# Nanobody edits against a BON domain-containing protein

The target was a BON domain-containing protein from Planctomycetota.

Target sequence: MHTTDIDIELQLRAMFLVMRLPSLEKITVKVEDSLVELGGSVLTYFEKNVCEDCCRRIEGVLSIHNNIHIEKVHGPQ

Starting nanobody, numbered sequentially rather than by an antibody scheme: EVQLVESGGGLVQAGGSLRLFCAASGFTVSNYDMAWLRQAPGKRREWVALILASGLAAYADSVKDRFTISRDNAKNTVSLQMNSLKPEDTAIYFCARWLSGRIDLWGQGTQVTVSS

All structures and binding changes here were computed from predicted models of each variant's interface, not measured.

## The binder loops around target Ala14 and Leu17

The first mutant changed binder Asp33 to Met in CDR1, where the aspartate had made no steady contact with the target. In silico, the edit raised affinity greatly, and this mutant became the parent sequence. Met33 packed on target Ala14, while binder Leu50 and Trp98 lost that contact and Trp98 reached target Asp7. A flexible, nonpolar side chain probably suited this hydrophobic patch of helix better than a carboxylate, which is costly to bury.

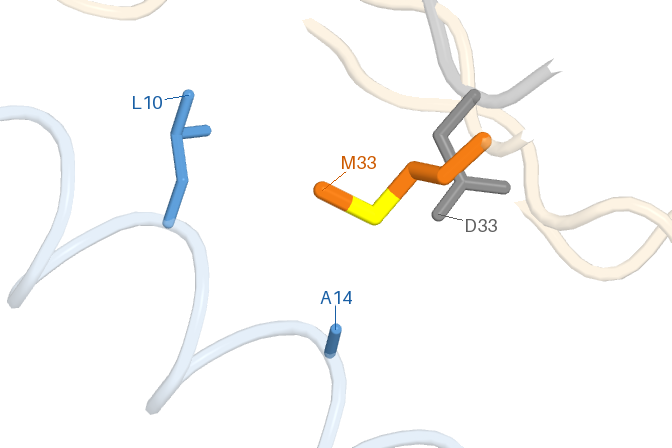
Asp33 to Met near target Leu10 and Ala14, with the old side chain gray, the new one orange and target residues blue. The close-ups each come from a single predicted structure, whose polar contacts are dashed; the discussion ignores those that don't recur across predictions.

The next mutant combined Leu52 to Phe, Leu56 to Ile and Ala58 to Gly in CDR2 with Arg102 to His in CDR3. Leu52 had packed on target Ala14 and Leu17, Leu56 on Leu17 and Arg20, and Arg102 on Asp7, while Ala58 had grazed Leu17. Compared with the parent sequence, this binder showed a large loss of predicted affinity and was dropped. Phe52 additionally reached target Val18, but Ile56 left Leu17 and only brushed Arg20. Poorer packing there may have contributed, although no edit was isolated.

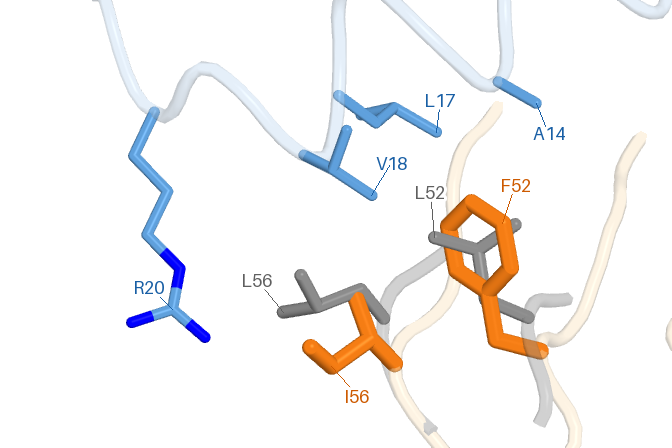
Leu52 to Phe and Leu56 to Ile, with target Ala14, Leu17, Val18 and Arg20.

Met33 to Arg was then paired with Gly101 to Ser and Arg102 to Gln. Met33 had rested on target Ala14, Gly101 had lightly touched Asp7 and Gln11, and Arg102 had packed on Asp7. In this variant, predicted recognition of the target was far poorer than in the parent sequence. It could not be placed reliably on the target. Returning a charge to position 33 was one plausible cause.

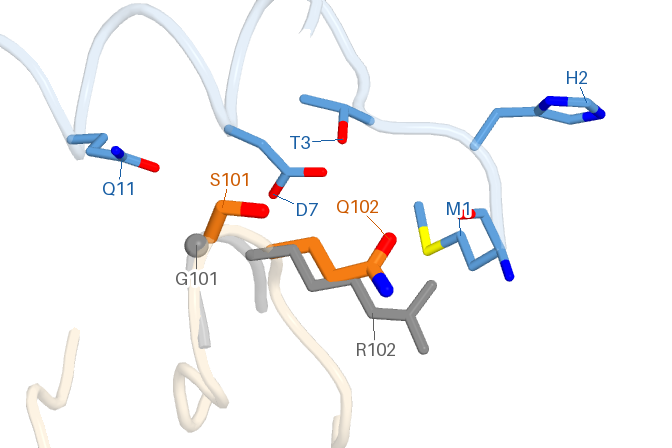
Arg102 to Gln and Gly101 to Ser, with target Thr3, Asp7 and Gln11.

Another mutant carried Leu56 to Glu, Ala57 to Ile and Trp98 to Leu. Leu56 had lain against target Leu17 and Arg20, Ala57 had grazed Leu17, and Trp98 had covered Asp7, Leu10 and Gln11. The predicted binding outlook was positive, and all three edits entered the parent sequence. Glu56 kept the Leu17 contact and formed a salt bridge with target Arg20, Ile57 remained marginal, and Leu98 packed only on Leu10. The binder's Gly101 backbone gained a hydrogen bond to target Gln11, and Arg102 gained one to Thr3 and a salt bridge with Glu59. Charge pairing and a better-seated CDR3 could both have helped.

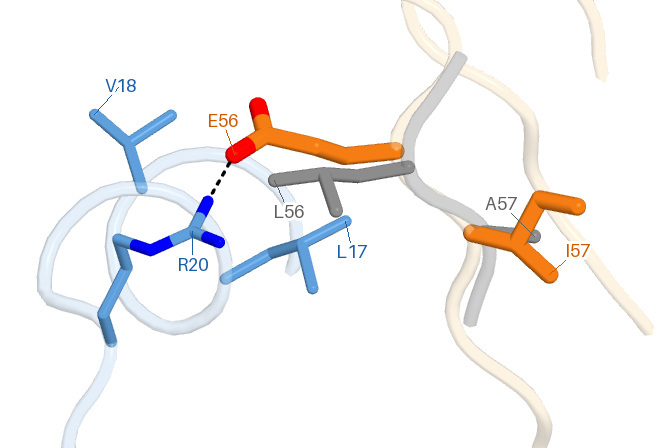
Leu56 to Glu and Ala57 to Ile, with target Leu17, Val18 and Arg20.

Thr28 to Ala altered a CDR1 residue with no steady target contact. Carrying this edit, the nanobody was predicted to bind about as well as the parent sequence, which was retained. Ala28 also stayed clear of the target, which probably explained the result. A new hydrogen bond from binder Arg44 to the backbone of target Val31 brought no evident benefit.

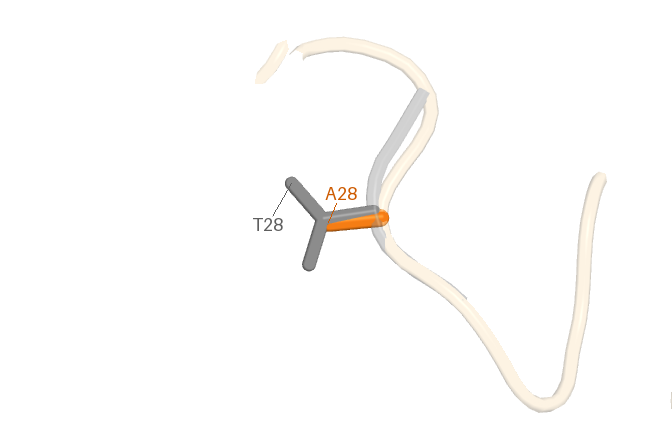
Thr28 to Ala, with no target residue close enough to be drawn.

## CDR3 and the start of the target helix

Gly101 to Asn was tested alone, at a position whose backbone had hydrogen-bonded to target Gln11. In silico, the edit lowered affinity, and glycine was kept. Asn101 packed on Gln11 without the backbone bond, and binder Arg102 lost its hydrogen bond to target Thr3. Glycine's small size and flexibility probably let the loop approach in the geometry these bonds required.

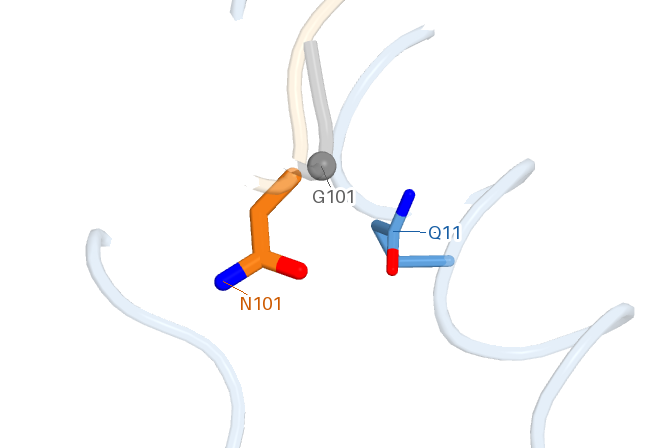
Gly101 to Asn, with target Gln11.

The following mutant combined Leu50 to Ile, Leu52 to Val, Leu98 to Met and Ile103 to Lys. Leu50 had skimmed the target helix, Leu52 had packed on Ala14 and Leu17, and Leu98 and Ile103 had met Leu10, with the Ile103 backbone also bonded to Asp7. Relative to the parent sequence, computed affinity fell sharply. Ile50 packed on target Arg13 and Ala14, Val52 added Val18, and Met98 held Leu10. Lys103 kept the backbone bond and formed a salt bridge with Asp7, but left Leu10. That lost nonpolar contact may have mattered, though the contacts offered no clear explanation.

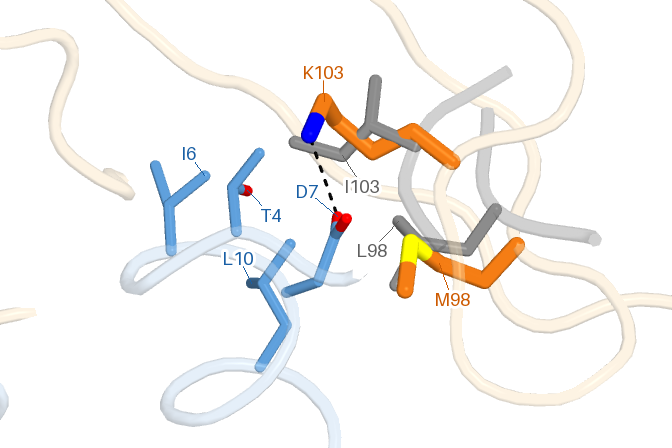
Ile103 to Lys and Leu98 to Met, with target Ile6, Asp7 and Leu10.

Ile57 to Val, Gly101 to Asn and Arg102 to Thr came next. Ile57 had grazed target Leu17, Gly101 had bonded to Gln11, and Arg102 had engaged Thr3, Asp7 and Glu59. Modelled recognition was much poorer than in the parent sequence. No dependable binding arrangement emerged. Asn101 had already been unfavorable alone, and threonine lacked arginine's reach and charge, which may have compounded the loss.

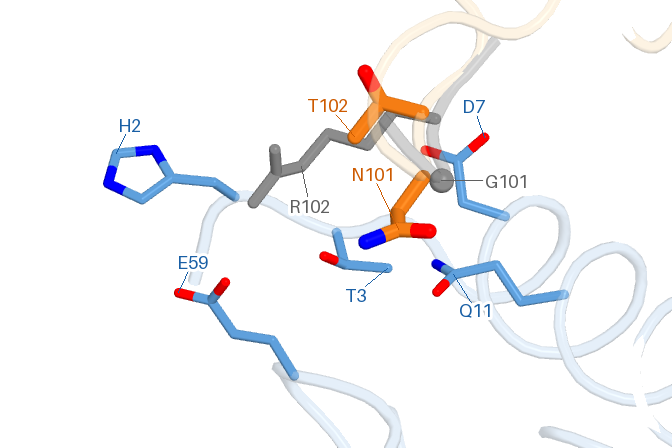
Arg102 to Thr and Gly101 to Asn, with target Thr3, Asp7, Gln11 and Glu59.

A further mutant carried Ala35 to Val, Leu98 to Phe, Gly101 to Gln and Ile103 to Lys. Ala35, Leu98 and Ile103 had all packed on target Leu10, and the Gly101 and Ile103 backbones had bonded to Gln11 and Asp7, respectively. The computed outlook for binding was strongly negative. The complex was too uncertain to show contacts, but replacing the glycine while remodelling the surface around Leu10 may have unseated CDR3.

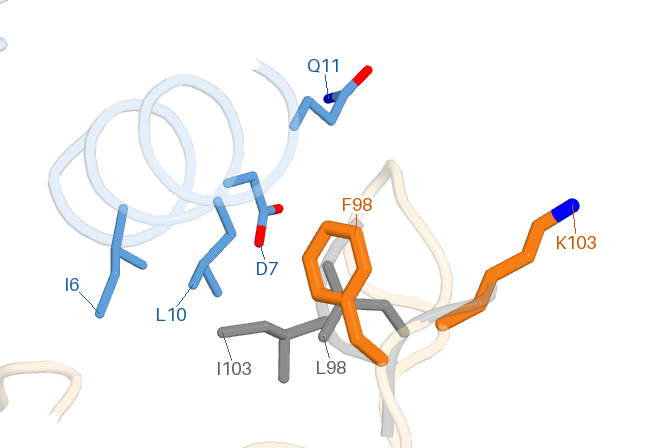
Leu98 to Phe and Ile103 to Lys, with target Asp7, Leu10 and Gln11.

Glu56 to Tyr was combined with Arg102 to His and Ile103 to Arg. Glu56 and Arg102 had formed salt bridges with target Arg20 and Glu59, respectively, and Ile103 had contacted Asp7 and Leu10. With these edits, the nanobody was expected to be a far weaker binder than the parent sequence. It found no well-defined position on the target. Losing both charge pairs and placing a charge beside Leu10 were possible causes.

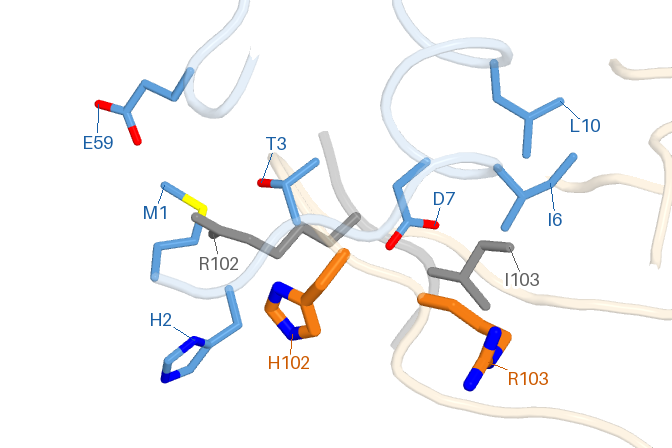
Arg102 to His and Ile103 to Arg, with target Thr3, Asp7, Leu10 and Glu59.

The next edits were Ile57 to Val, Ala58 to Arg, Leu98 to Pro and Gly101 to Ser. Ile57 and Ala58 had bordered target Leu17, Leu98 had packed on Leu10, and Gly101 had bonded to Gln11. In silico, this set lowered affinity severely, leaving the parent sequence unchanged. No credible complex was obtained. Proline and the loss of glycine could have distorted CDR3, and Arg58 may have been repelled by target Arg13.

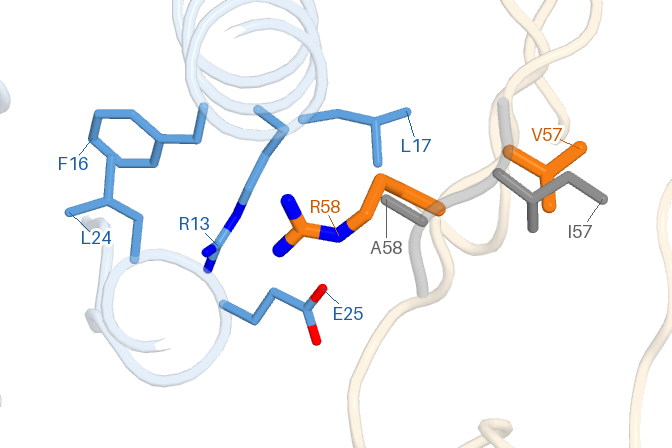
Ala58 to Arg and Ile57 to Val, with target Arg13, Leu17 and Glu25.

## The binder surface around target Leu10

Ala35 to Ile, Leu50 to Phe, Ala53 to Pro and Ser54 to Gly were introduced together. Ala35 had packed on target Leu10, and Leu50 had only skimmed Leu10, Arg13, Ala14 and Leu17. Ala53 and Ser54 had made no steady contact. Compared with the parent sequence, this binder showed a gain in predicted affinity and replaced it. Ile35 stayed on Leu10, Phe50 packed against the whole patch that leucine had skimmed, and Pro53 and Gly54 remained off the target. Fuller nonpolar packing may have outweighed the loss of salt bridges from binder Arg44 to target Asp5 and from Arg102 to Glu59. A change in CDR2 shape could also have contributed.

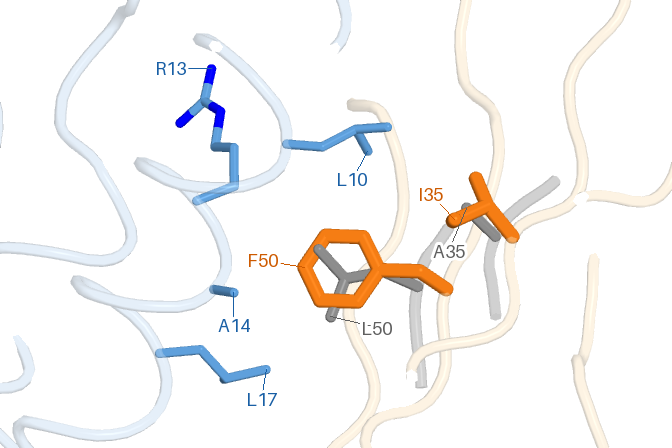
Leu50 to Phe and Ala35 to Ile, with target Leu10, Arg13, Ala14 and Leu17.

Two reversions, Ile35 to Ala and Phe50 to Leu, were joined by Leu98 to Phe and Arg102 to Leu. Ile35, Phe50 and Leu98 had surrounded target Leu10, and Arg102 had contacted His2, Thr3 and Asp7. In this variant, predicted recognition was far below that of the parent sequence. Ala35 and Leu50 made only glancing contacts, while Phe98 held Leu10. Leu102 packed on target Met1 and Asp7 but could not hydrogen-bond to Thr3. Looser packing and the missing bond probably outweighed the restored salt bridge between binder Arg44 and target Asp5.

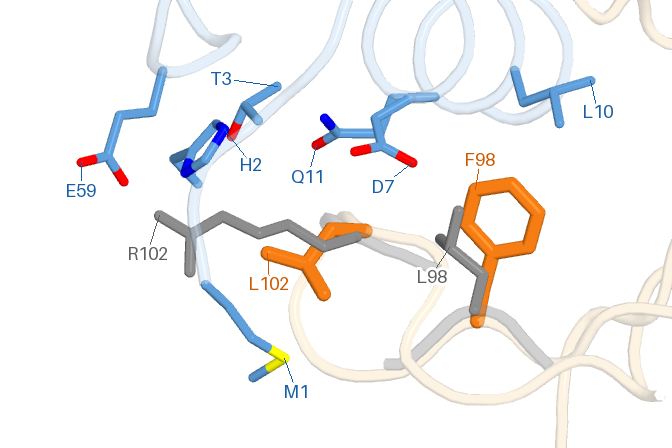
Arg102 to Leu and Leu98 to Phe, with target Met1, Thr3, Asp7 and Leu10.

Another mutant made the conservative edits Leu52 to Ile, Ala58 to Val and Ile103 to Leu. Leu52 had packed on target Ala14 and Leu17, Ala58 had brushed Leu17, and Ile103 had contacted Asp7 and Leu10. The modelled binding outlook was strongly negative, and the edits were discarded. Leu103 kept its predecessor's contacts and Val58 packed on Leu17, but Ile52 lost Ala14. Binder Phe50 also lost target Ala14 and Leu17, and Leu98 lost Leu10. Modest shape changes had apparently disturbed the neighboring packing.

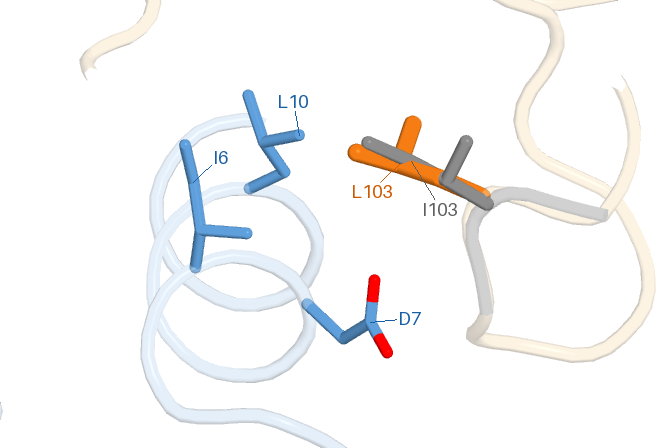
Ile103 to Leu, with target Ile6, Asp7 and Leu10.

Leu98 to Ile changed only the branching of a side chain that had packed on target Leu10. Carrying this edit, the nanobody was predicted to be a weaker binder than the parent sequence. Ile98 scarcely reached Leu10, although binder Arg102 regained its salt bridge with target Glu59. Branching closer to the backbone probably held the side chain's bulk too far from the helix.

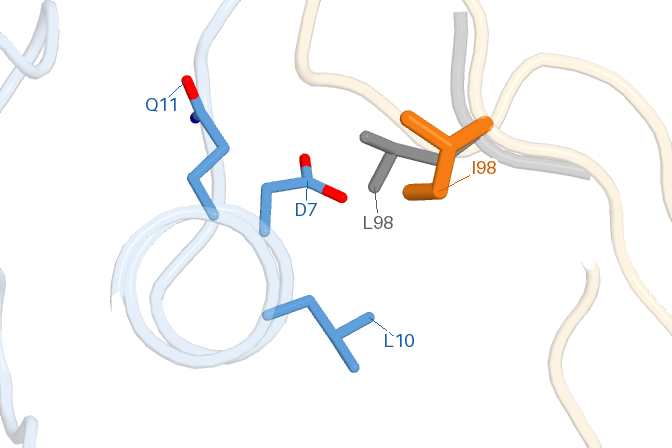
Leu98 to Ile, with target Asp7, Leu10 and Gln11.

## CDR2 and CDR3 along the helix face

Ala58 to Tyr enlarged a CDR2 residue that had only brushed target Leu17. In silico, the edit lowered affinity, and alanine was kept. Tyr58 packed on target Arg13 and Leu17 and hydrogen-bonded to Arg13 and the Glu25 backbone. However, binder Arg102 no longer packed on target Thr3 or Asp7. The ring may have tilted the nanobody, gaining contact at one end of the helix at the other's expense.

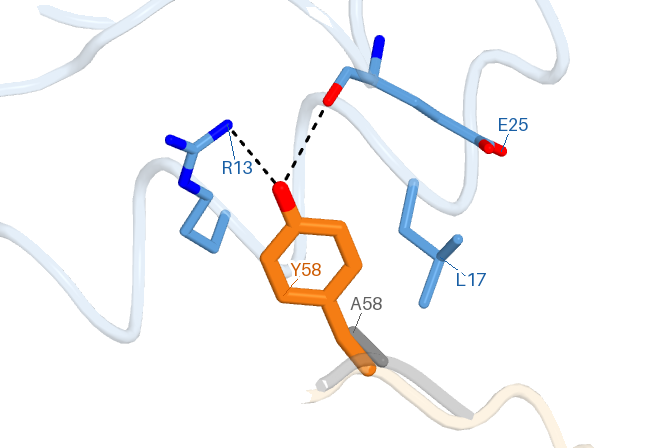
Ala58 to Tyr, with target Arg13, Leu17 and Glu25.

Phe50 to His was combined with Leu98 to Val, Gly101 to Pro and Arg102 to Lys. Phe50 had spanned the target helix from Leu10 to Leu17, Leu98 had packed on Leu10, and Gly101 and Arg102 had bonded to Gln11 and Thr3, respectively. Against the parent sequence, this binder showed a large drop in computed affinity. Its placement was unresolved. A polar ring on the hydrophobic patch, a shorter residue at 98 and a rigid proline could each have contributed.

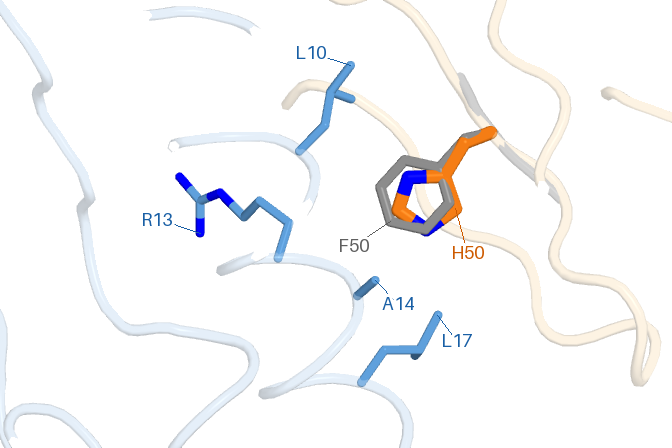
Phe50 to His, laid onto the earlier design's pose, with target Leu10, Arg13, Ala14 and Leu17.

Phe50 to Met accompanied Gly101 to Tyr, Arg102 to Glu and Ile103 to Phe. Phe50 had covered the middle of the target helix, while the three CDR3 residues had hydrogen-bonded to Gln11, Thr3 and Asp7, respectively. Predicted recognition was far poorer than in the parent sequence, which was retained. No trustworthy complex resulted. Glu102 may have been repelled by target Asp7 and Glu59, and the added rings may have crowded CDR3.

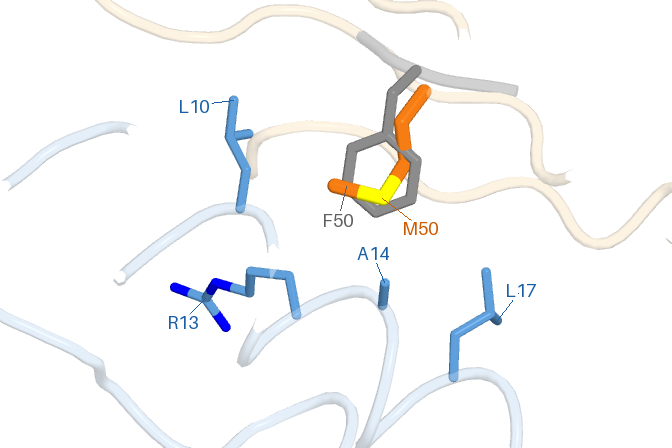
Phe50 to Met, with target Leu10, Arg13, Ala14 and Leu17.

## What the target asks of a binder

The best design carried Met33, Ile35, Phe50, Pro53, Gly54, Glu56, Ile57 and Leu98. Its interface was modelled with confidence, and it was predicted to bind far better than the starting nanobody.

Final sequence: EVQLVESGGGLVQAGGSLRLFCAASGFTVSNYMMIWLRQAPGKRREWVAFILPGGEIAYADSVKDRFTISRDNAKNTVSLQMNSLKPEDTAIYFCARLLSGRIDLWGQGTQVTVSS

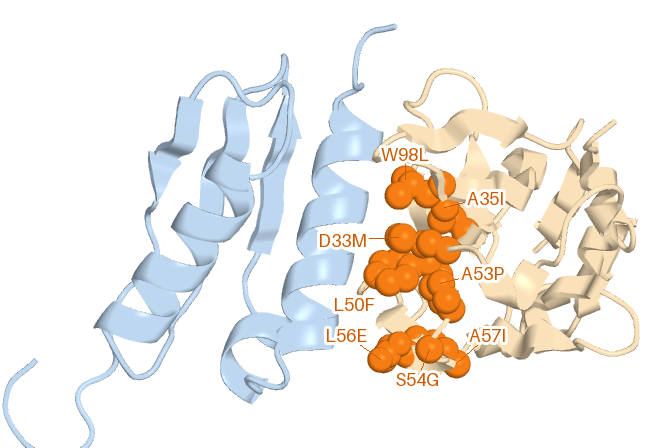
The whole final complex, with the target pale blue, the binder pale orange and side chains that differ from the start as orange spheres.

The predictions favored close nonpolar packing on the helix face formed by target Leu10, Ala14 and Leu17. Binder Met33, Ile35, Phe50, Leu98 and Ile103 enclosed Leu10, while Phe50 and Leu52 covered Ala14 and Leu17. In the framework, Leu37 met target Ile6, and Trp47 packed along the helix and hydrogen-bonded to Glu9. Single edits supported Met over Asp at 33 and Leu over Ile at 98, whereas the other changes succeeded only in groups.

At the edges, the predictions favored polar contacts: the Gly101 and Ile103 backbones bonded to target Gln11 and Asp7, and the long, positive Arg102 reached Thr3. Binder Glu56 packed on target Leu17, though its salt bridge with Arg20 was not a steady feature of the final model.

The predictions argued against a side chain at binder position 101 and a bulky ring at 58. Less directly, they disfavored charges beside the hydrophobic patch at 33 or 103 and the replacement of Arg102. Added hydrogen bonds or salt bridges did not improve predicted binding in mutants that gave up packing along the helix.